# Minibinder design against a sporulation initiation phosphotransferase B domain

The target was the sporulation initiation phosphotransferase B C-terminal domain-containing protein from Bacillaceae.

Target sequence: MSKKWTTVDLLRHARHDWLNQLQLIKANLSLDRTERAKEIMNEVIELSREESRISNLKTPNLSEYLLTYNWLKHPVKLYGKVKGESGDFSLFEDELLHTTDELCDVLNNSISGYEEYSLTVTFEPEDHRVSYTFVGNLSDQENTLEKMKNIFSTHKSMALIESYIQENKCYFEFQLTS

Starting binder: SEAVAALNVMIEFVQNARELGMPEEIVEDLADDAEEIAEEGAEEEPELRPSIEEARERFEEAMEDFRRRAHQ

Predicted complex (target, then binder):
């Protein structure tokens, strides 16, 4: 982890993000684009609900990592998603944080061009499952996939139960076991 | 009217503000914006003043509900 945030930094960033979103909504209202303003408002609401579910995983360091990663400019964008109501992933925090950080490292060094790339970490609290979905073109897919699989094999609490690999997309789903 | 439509967007936003974790000062800034929208709208379209005032009242109700929740 290359960035450490103070509490004041976190609060200032969050306030600035809210001000920016509100200004975008107001700008569309002043241009008589009420339908667009509603779309933006709904997007903000959906994002905030997702961030709340991420905040409730009982994983303070992982949640902070997920919620602040995109504040810095990285080629790969990182997203957290929770299916259903949030739940307790505290037993797996260190492994999930290290896995996510190592994956971001590998992927950021494996992309080519200026396309926008994304890594999504999806939590399934009901079954204590986690999945990683990468979307984007990789400069050497076979080499990158090997590095990712090596990362996954390091963490004994993460048992691979499904994977899917396409040219511009890969997916790995794990059952978490204590 | 455009004023009523704008006020309705703001009402919906305030109704979600507690769940969204919006800072109180940002939500309170909307009260000034709502007043300006209502005044300008009524000046531009005086025949719509009753419907604009109705929307303004619904906005004030949303703000009162938001403020009440902040003290729980």
């Amino acid at each position: 982890m290359s960035k450490k945030w103070t509490t004041v930094d976190l609060l200032r960033h969050a306030r600035h993000d809210w001000l920016n979103q509100l200004q975008l909504i107001k700008a569309n209202l002043s241009l008589d684009r009420t339908e667009r303003a509603k779309e933006i408002m709904n997007e903000v609401i959906e994002l905030s609900r997702e961030e709340s579910r991420i905040s409730n995983l009982k994983t303070p360091n992982l949640s902070e990592y997920l919620l602040t990663y995109n504040w810095l400019k990285h080629p790969v964008k990182l997203y957290g998603k929770v299916k259903g109501e949030s739940g307790d992933f505290s037993l797996f925090e260190d492994e999930l944080l290290h896995t996510t950080d190592e994956l971001c490292d590998v992927l950021n060094n494996s992309i080519s061009g200026y396309e926008e790339y994304s890594l999504t970490v999806t939590f399934e609290p009901e079954d204590h499952r986690v999945s990683y979905t990468f979307v984007g073109n990789l400069s050497d897919q076979e080499n990158t996939l090997e590095k990712m699989k090596n990362i996954f094999s390091t963490h004994k609490s993460m048992a691979l139960i499904e994977s899917y690999i396409q040219e511009n997309k890969c997916y790995f789903e794990f059952q978490l076991t204590s | 009217s455009e004023a009523v439509a704008a006020l309705n967007v703001m009402i919906e936003f305030v109704q979600n503000a507690r769940e969204l974790g919006m800072p109180e000062e940002i939500v309170e800034d909307l009260a000034d914006d709502a007043e300006e929208i209502a005044e300008e709208g009524a000046e531009e379209e005086p025949e719509l003043r009753p419907s604009i005032e109705e929307a303004r009242e619904r906005f004030e109700e949303a703000m009162e509900d938001f403020r009440r929740r902040a003290h729980q």

All structures and binding outcomes described here were predicted by computation, and none was measured.

## 1. Alanine 5 to valine

The swap p.Ala5Val ranked worse than the starting design, which remained the baseline. Ala5, in the binder's first helix, had rested against the target's Thr34. The candidate could not be placed confidently on the target, so crowding by the branched valine was only a possible explanation.

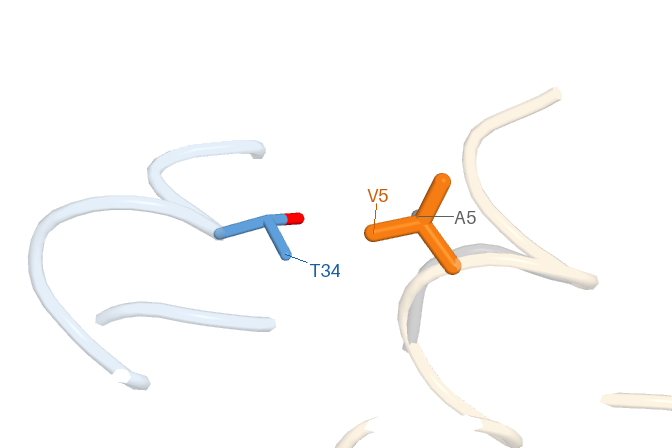
The p.Ala5Val variant laid onto the earlier pose by target Thr34, with the old side chain gray, the new one orange and target residues blue. Only one of the repeated predictions is pictured each time, with dashes for its possible hydrogen bonds; a bond that most other predictions lack is treated as absent in the text.

## 2. Phenylalanine 13 to lysine

Predicted binding was reduced by p.Phe13Lys. In helix 1, Phe13 had lain against the target's Ile25 and Met41, whereas the lysine candidate yielded no reliable binding geometry. A charge was probably costly to bury among these nonpolar side chains.

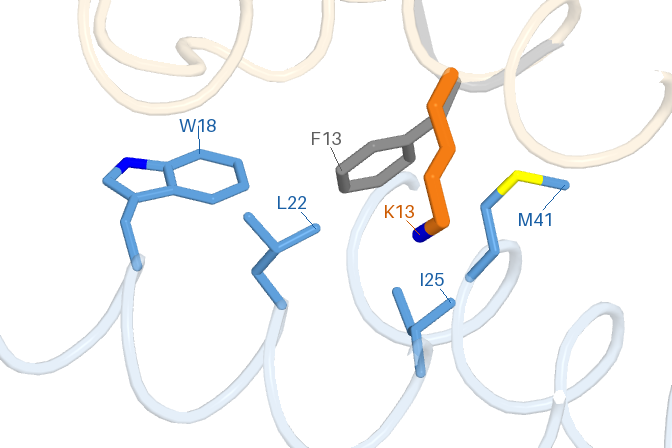
The p.Phe13Lys variant laid onto the earlier pose near target Trp18, Leu22, Ile25 and Met41.

## 3. Glutamate 25 to aspartate

The swap p.Glu25Asp was predicted to boost binding and entered the baseline. Both acids formed a salt bridge from helix 2 to the target's Arg15. Binder Ile26 now also touched that arginine, while binder Asn16 lost a hydrogen bond to target Arg49. The shorter acid may have drawn Arg15 closer to the helix.

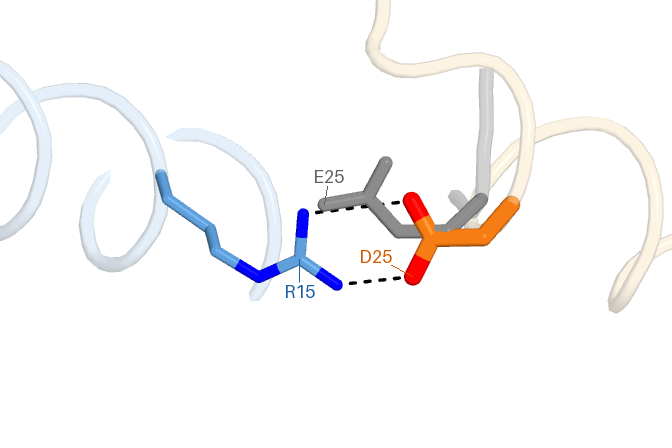
The p.Glu25Asp swap beside target Arg15.

## 4. Glutamate 2 to tyrosine

The candidate with p.Glu2Tyr ranked worse than the baseline. Glu2, at the start of helix 1, had touched the target's Asp32 despite their shared negative charge. Tyrosine removed that apparent conflict, but the modelled complex became too uncertain to show what had gone amiss.

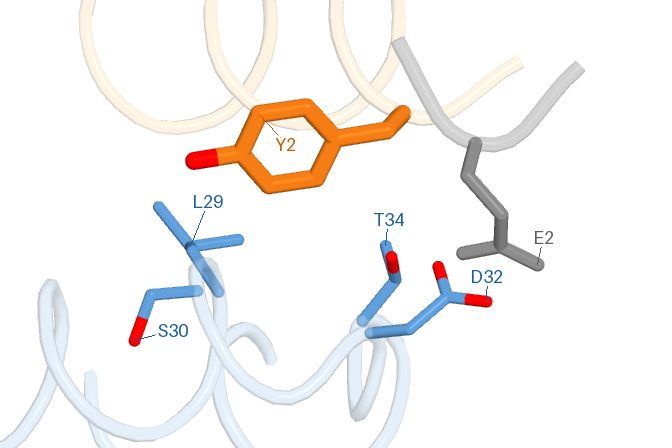
The p.Glu2Tyr swap near target Leu29, Ser30, Asp32 and Thr34.

## 5. Isoleucine 26 to leucine

Predicted binding improved with p.Ile26Leu, and the swap was kept. From helix 2, isoleucine had contacted the target's Arg15, Leu19 and Leu22. Leucine held these and reached target Trp18 as well. The two residues are isomers, so the gain likely came from shape: leucine branches farther from the backbone.

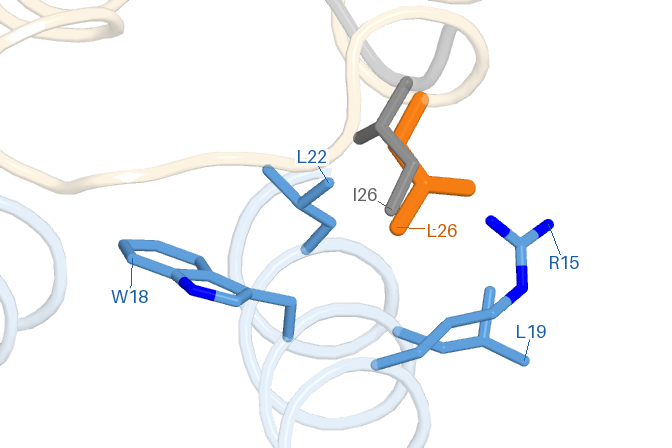
The p.Ile26Leu swap among target Arg15, Trp18, Leu19 and Leu22.

## 6. Glutamate 19 to glutamine

The swap p.Glu19Gln was expected to hurt binding and was dropped. Glu19, late in helix 1, had formed a salt bridge with the target's Arg49. Glutamine only grazed that arginine and target Ser48. As the side chains are similar in size, the lost charge was the likely cause.

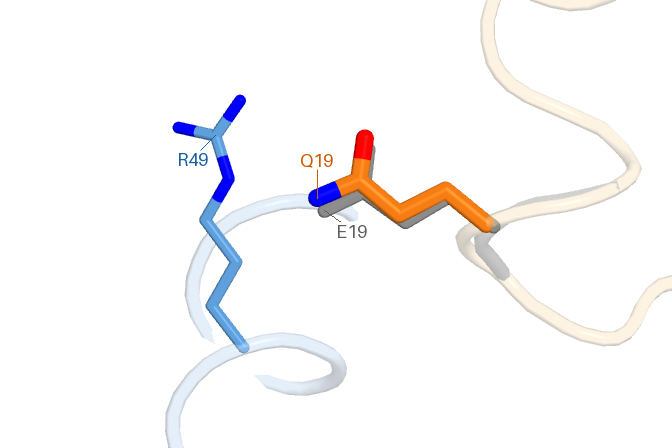
The p.Glu19Gln swap beside target Arg49.

## 7. Glutamate 40 to arginine

With p.Glu40Arg the design ranked better and became the baseline. Glu40 in helix 2 had made no lasting contact with the target. Arginine formed a salt bridge with target Asp32 and a hydrogen bond to the backbone of target Ser30. Its reach and positive charge apparently extended the interface to this acidic loop.

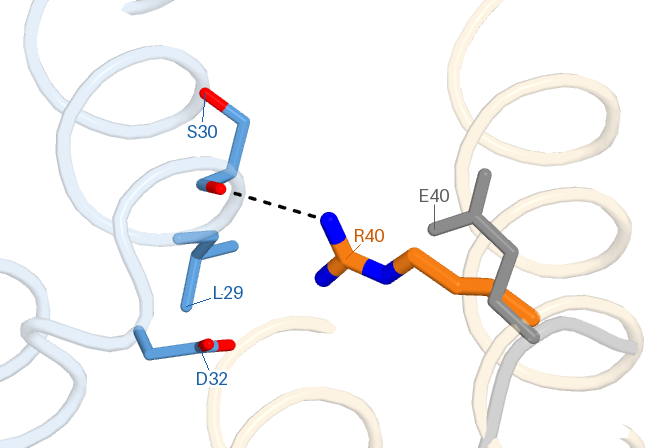
The p.Glu40Arg swap near target Leu29, Ser30 and Asp32.

## 8. Phenylalanine 13 to tyrosine

The swap p.Phe13Tyr was predicted to diminish binding sharply. In the baseline, Phe13 sat against the target's Leu22, Ile25, Met41 and Val44, and tyrosine kept all but Val44. Its added hydroxyl probably lacked room or a hydrogen-bonding partner in this greasy patch, consistent with the earlier lysine result.

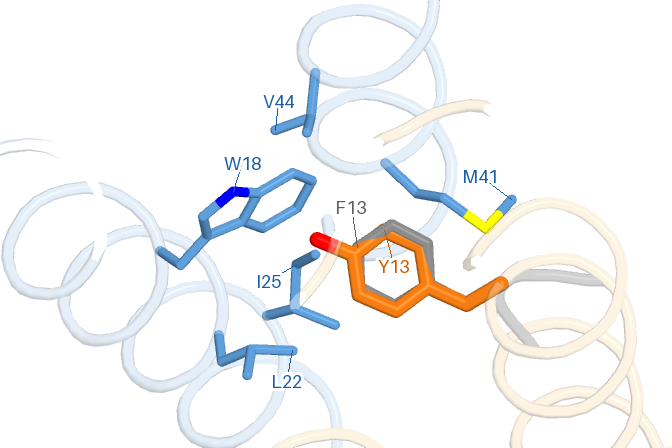
The p.Phe13Tyr swap among target Trp18, Leu22, Ile25, Met41 and Val44.

## 9. Methionine 10 to tyrosine, glutamate 12 to aspartate

Together, p.Met10Tyr and p.Glu12Asp ranked worse than the baseline. Both helix 1 positions kept their partners on the target, Leu29 for position 10 and Met41 for position 12. Binder Val9, however, lost touch with target Lys38. This candidate alone could not show which swap was responsible.

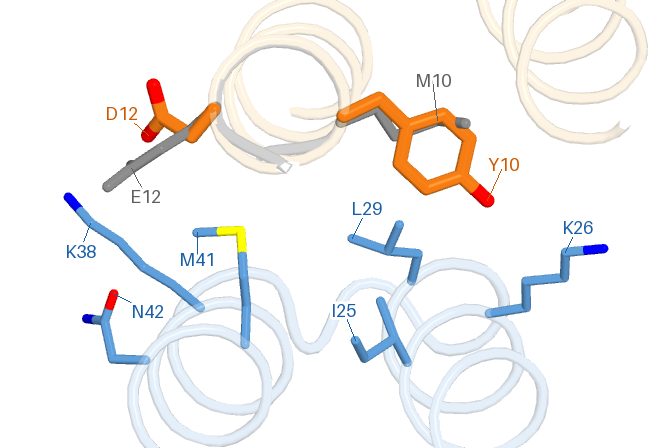
The p.Met10Tyr and p.Glu12Asp swaps near target Ile25, Leu29, Lys38 and Met41.

## 10. Glutamate 12 to aspartate

On its own, p.Glu12Asp also reduced predicted binding, so it could have accounted for the preceding result. Aspartate touched the target's Met41 just as glutamate had, and the contacts offered no explanation. Aspartate's weaker tendency to form helices may have mattered at this point in helix 1.

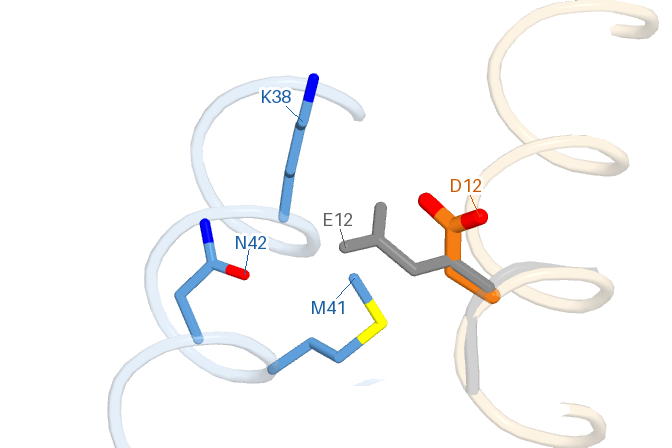
The p.Glu12Asp swap near target Lys38, Met41 and Asn42.

## 11. Glutamate 12 to aspartate, leucine 20 to glutamate

The combination of p.Glu12Asp and p.Leu20Glu ranked far worse than the baseline. Position 12 still met target Met41. At the end of helix 1, Glu20 kept leucine's contacts with the target's Trp18, Ile45 and Ser48, adding hydrogen bonds to Ser48 and a salt bridge to Arg49. Binder Glu19 lost its own hold on Arg49, while binder Leu30 gained contact with target Lys26.

Since p.Glu12Asp alone had cost less, Glu20 probably deepened the loss. It seemed merely to replace an existing salt bridge while pressing a charge against nonpolar residues.

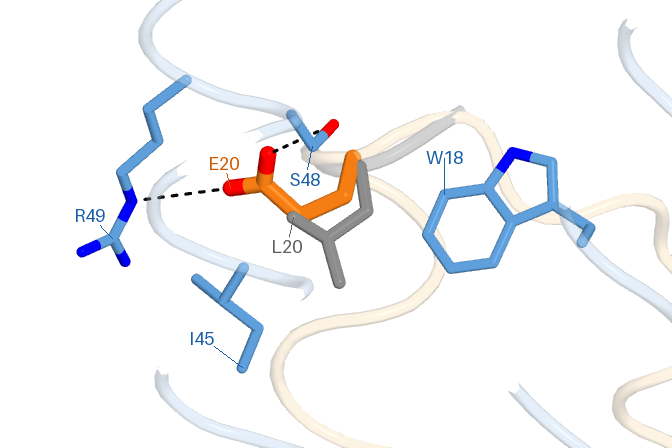
The p.Leu20Glu swap among target Trp18, Ile45, Ser48 and Arg49.

## 12. Leucine 26 to valine

Predicted binding fell steeply with p.Leu26Val. Valine still touched the target's Leu19 and Leu22 but no longer reached its Arg15 or Trp18. The ranking at this position, leucine over isoleucine and valine, suggested that the site rewarded nonpolar bulk carried well away from the backbone.

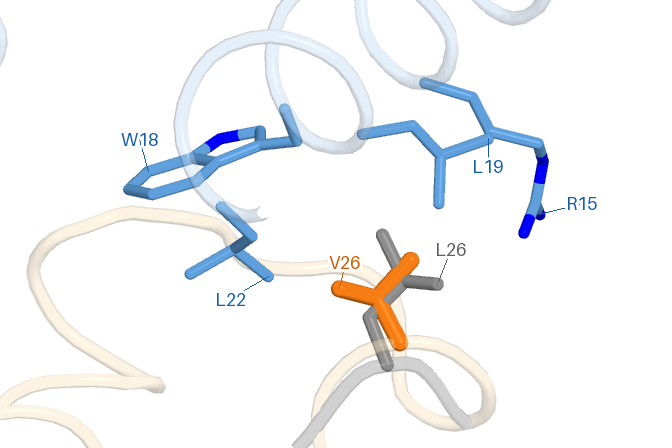
The p.Leu26Val swap among target Arg15, Trp18, Leu19 and Leu22.

## 13. Glutamate 2 to leucine

The swap p.Glu2Leu was expected to hurt binding. Leucine stayed against the target's Asp32 without glutamate's charge repulsion, so the contacts did not explain the loss. As tyrosine had also ranked worse, this spot may have preferred a strongly polar residue, or the acid may have stabilized the start of the helix.

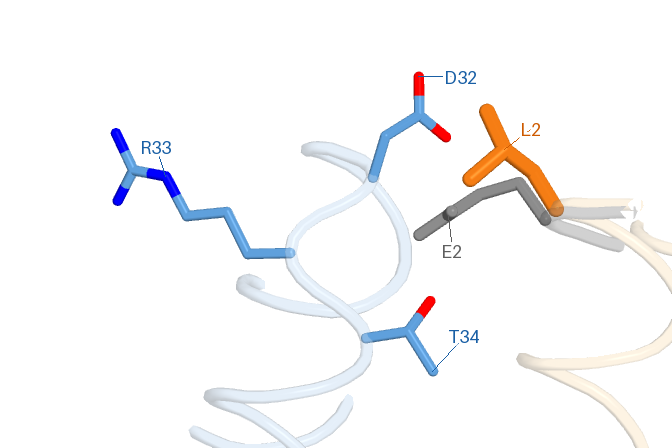
The p.Glu2Leu swap near target Asp32, Arg33 and Thr34.

## 14. Methionine 10 to phenylalanine

Predicted binding was essentially unchanged by p.Met10Phe, and the baseline kept methionine. Both side chains leaned on the target's Leu29. New contacts, from binder Ala6 to target Leu29 and from binder Pro23 to target Arg15, brought no evident benefit. Position 10 appeared to tolerate a ring without needing one.

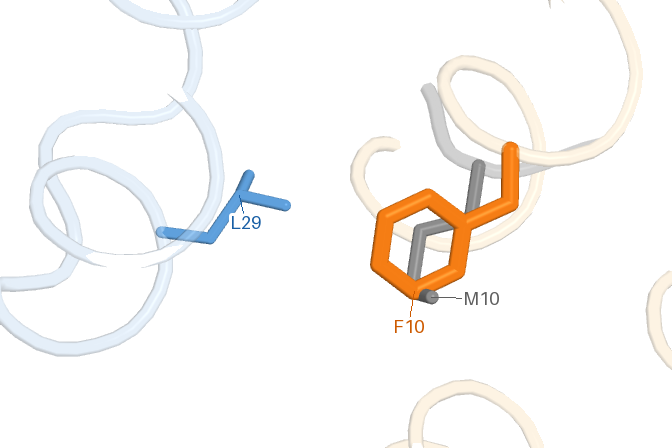
The p.Met10Phe swap beside target Leu29.

## 15. Alanine 6 to aspartate

The p.Ala6Asp candidate ranked worse. Ala6 in helix 1 had only brushed the target's Leu29 and Thr34. Aspartate pressed on Leu29 and hydrogen-bonded to Thr34, and binder Val9 also reached Leu29. However, the new acid lay close to target Asp32, and that repulsion, along with a charge against leucine, plausibly outweighed the gains.

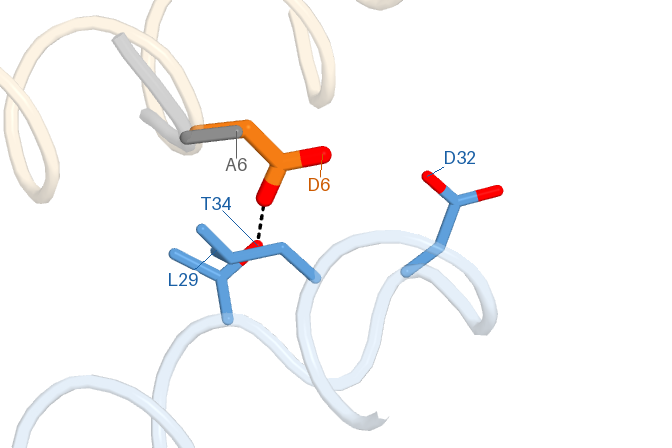
The p.Ala6Asp swap near target Leu29, Asp32 and Thr34.

## 16. Proline 23 to serine

The swap p.Pro23Ser was predicted to diminish binding greatly. Pro23, in the loop between helices 1 and 2, had nestled against the target's Trp18. With serine, no dependable arrangement of the complex emerged. Proline may have both stiffened the loop and offered a nonpolar face to the tryptophan ring.

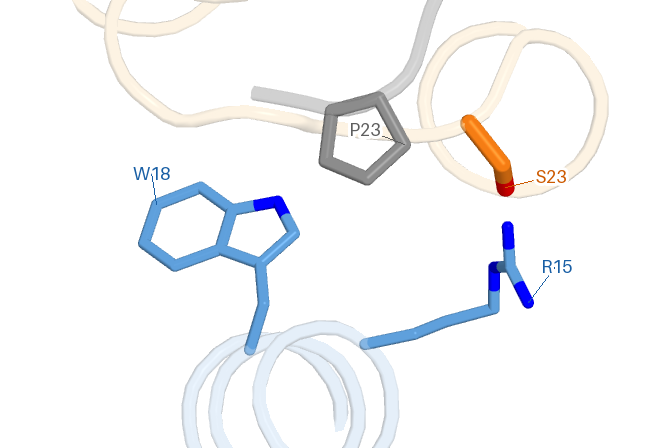
The p.Pro23Ser swap near target Arg15 and Trp18.

## 17. Methionine 10 to leucine, phenylalanine 13 to leucine

Paired, p.Met10Leu and p.Phe13Leu improved predicted binding, and both joined the baseline. Leu10 kept methionine's contact with the target's Leu29. Leu13 retained target Leu22, Ile25 and Met41 but gave up Val44, and binder Val9 gained target Leu29. Neither swap was tried alone, so neither could take the credit.

The much poorer Tyr13 had touched the same target residues as Leu13. Keeping this site nonpolar and uncrowded therefore seemed more important than reaching Val44.

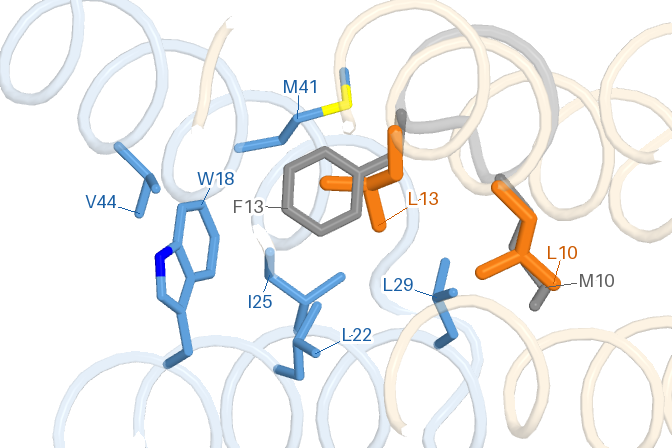
The p.Met10Leu and p.Phe13Leu swaps near target Leu22, Ile25, Leu29, Met41 and Val44.

## 18. Valine 9 to tyrosine

With p.Val9Tyr the design ranked far worse. Val9 in helix 1 had fitted against the target's Leu29, Lys38 and Met41. Tyrosine traded Leu29 for target Thr34, and binder Leu13 lost contact with target Leu22. The ring was probably too large and disturbed the packing farther along the helix.

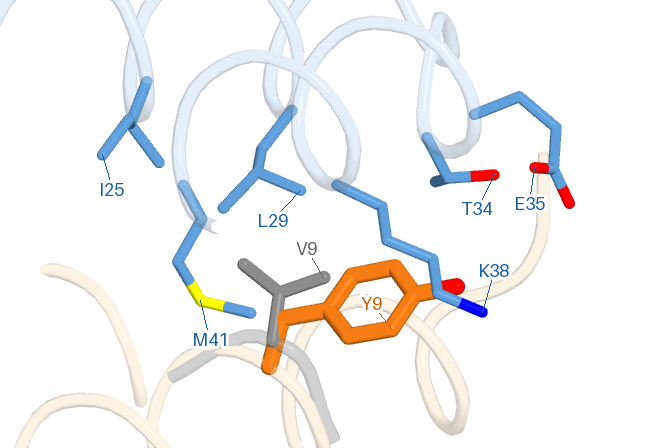
The p.Val9Tyr swap near target Leu29, Thr34, Lys38 and Met41.

## The final design and what the target favored

Candidate 17 was the best overall, combining p.Met10Leu, p.Phe13Leu, p.Glu25Asp, p.Ile26Leu and p.Glu40Arg. It ranked far better than the starting design, and its interface was predicted with confidence.

Final binder: SEAVAALNVLIELVQNARELGMPEDLVEDLADDAEEIAERGAEEEPELRPSIEEARERFEEAMEDFRRRAHQ

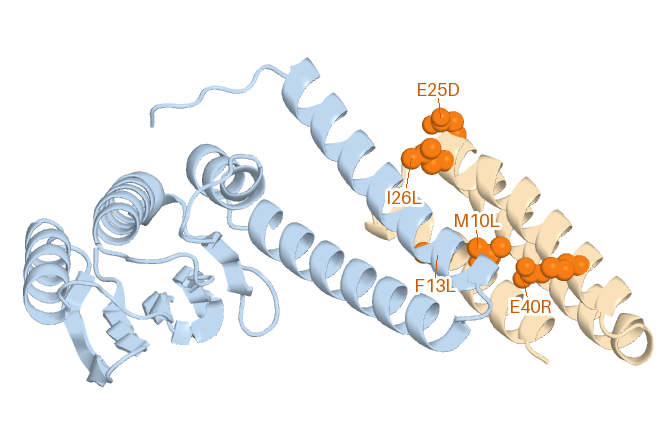
The final complex, with the target pale blue, the binder pale orange and side chains that differ from the start as orange spheres.

The predictions favored a nonpolar center of modestly sized side chains. The binder's Val9, Leu10 and Leu13 covered the target's Leu22, Ile25, Leu29 and Met41, with small Ala5 beside target Thr34. Binder Leu20, Met22, Pro23 and Leu26 gathered around target Trp18, where leucine's reach at position 26 and proline in the loop both appeared important.

Around that center, the predictions favored complementary charges: binder Glu19 with target Arg49, Asp25 with target Arg15, and Arg40 with target Asp32. Binder Asp33 also paired with target Lys26, though it was never varied. Glutamate remained the preferred residue at binder positions 2 and 12, for reasons the contacts did not reveal.

The changes to avoid, as predicted, were extra bulk at binder positions 5 and 9, a charge or hydroxyl at 13, an acid at 6 and probably at 20, a neutral residue at 19, serine at 23 and a shorter side chain at 26. New hydrogen bonds and salt bridges seemed worthwhile only when they spared the nonpolar packing and existing charge pairs.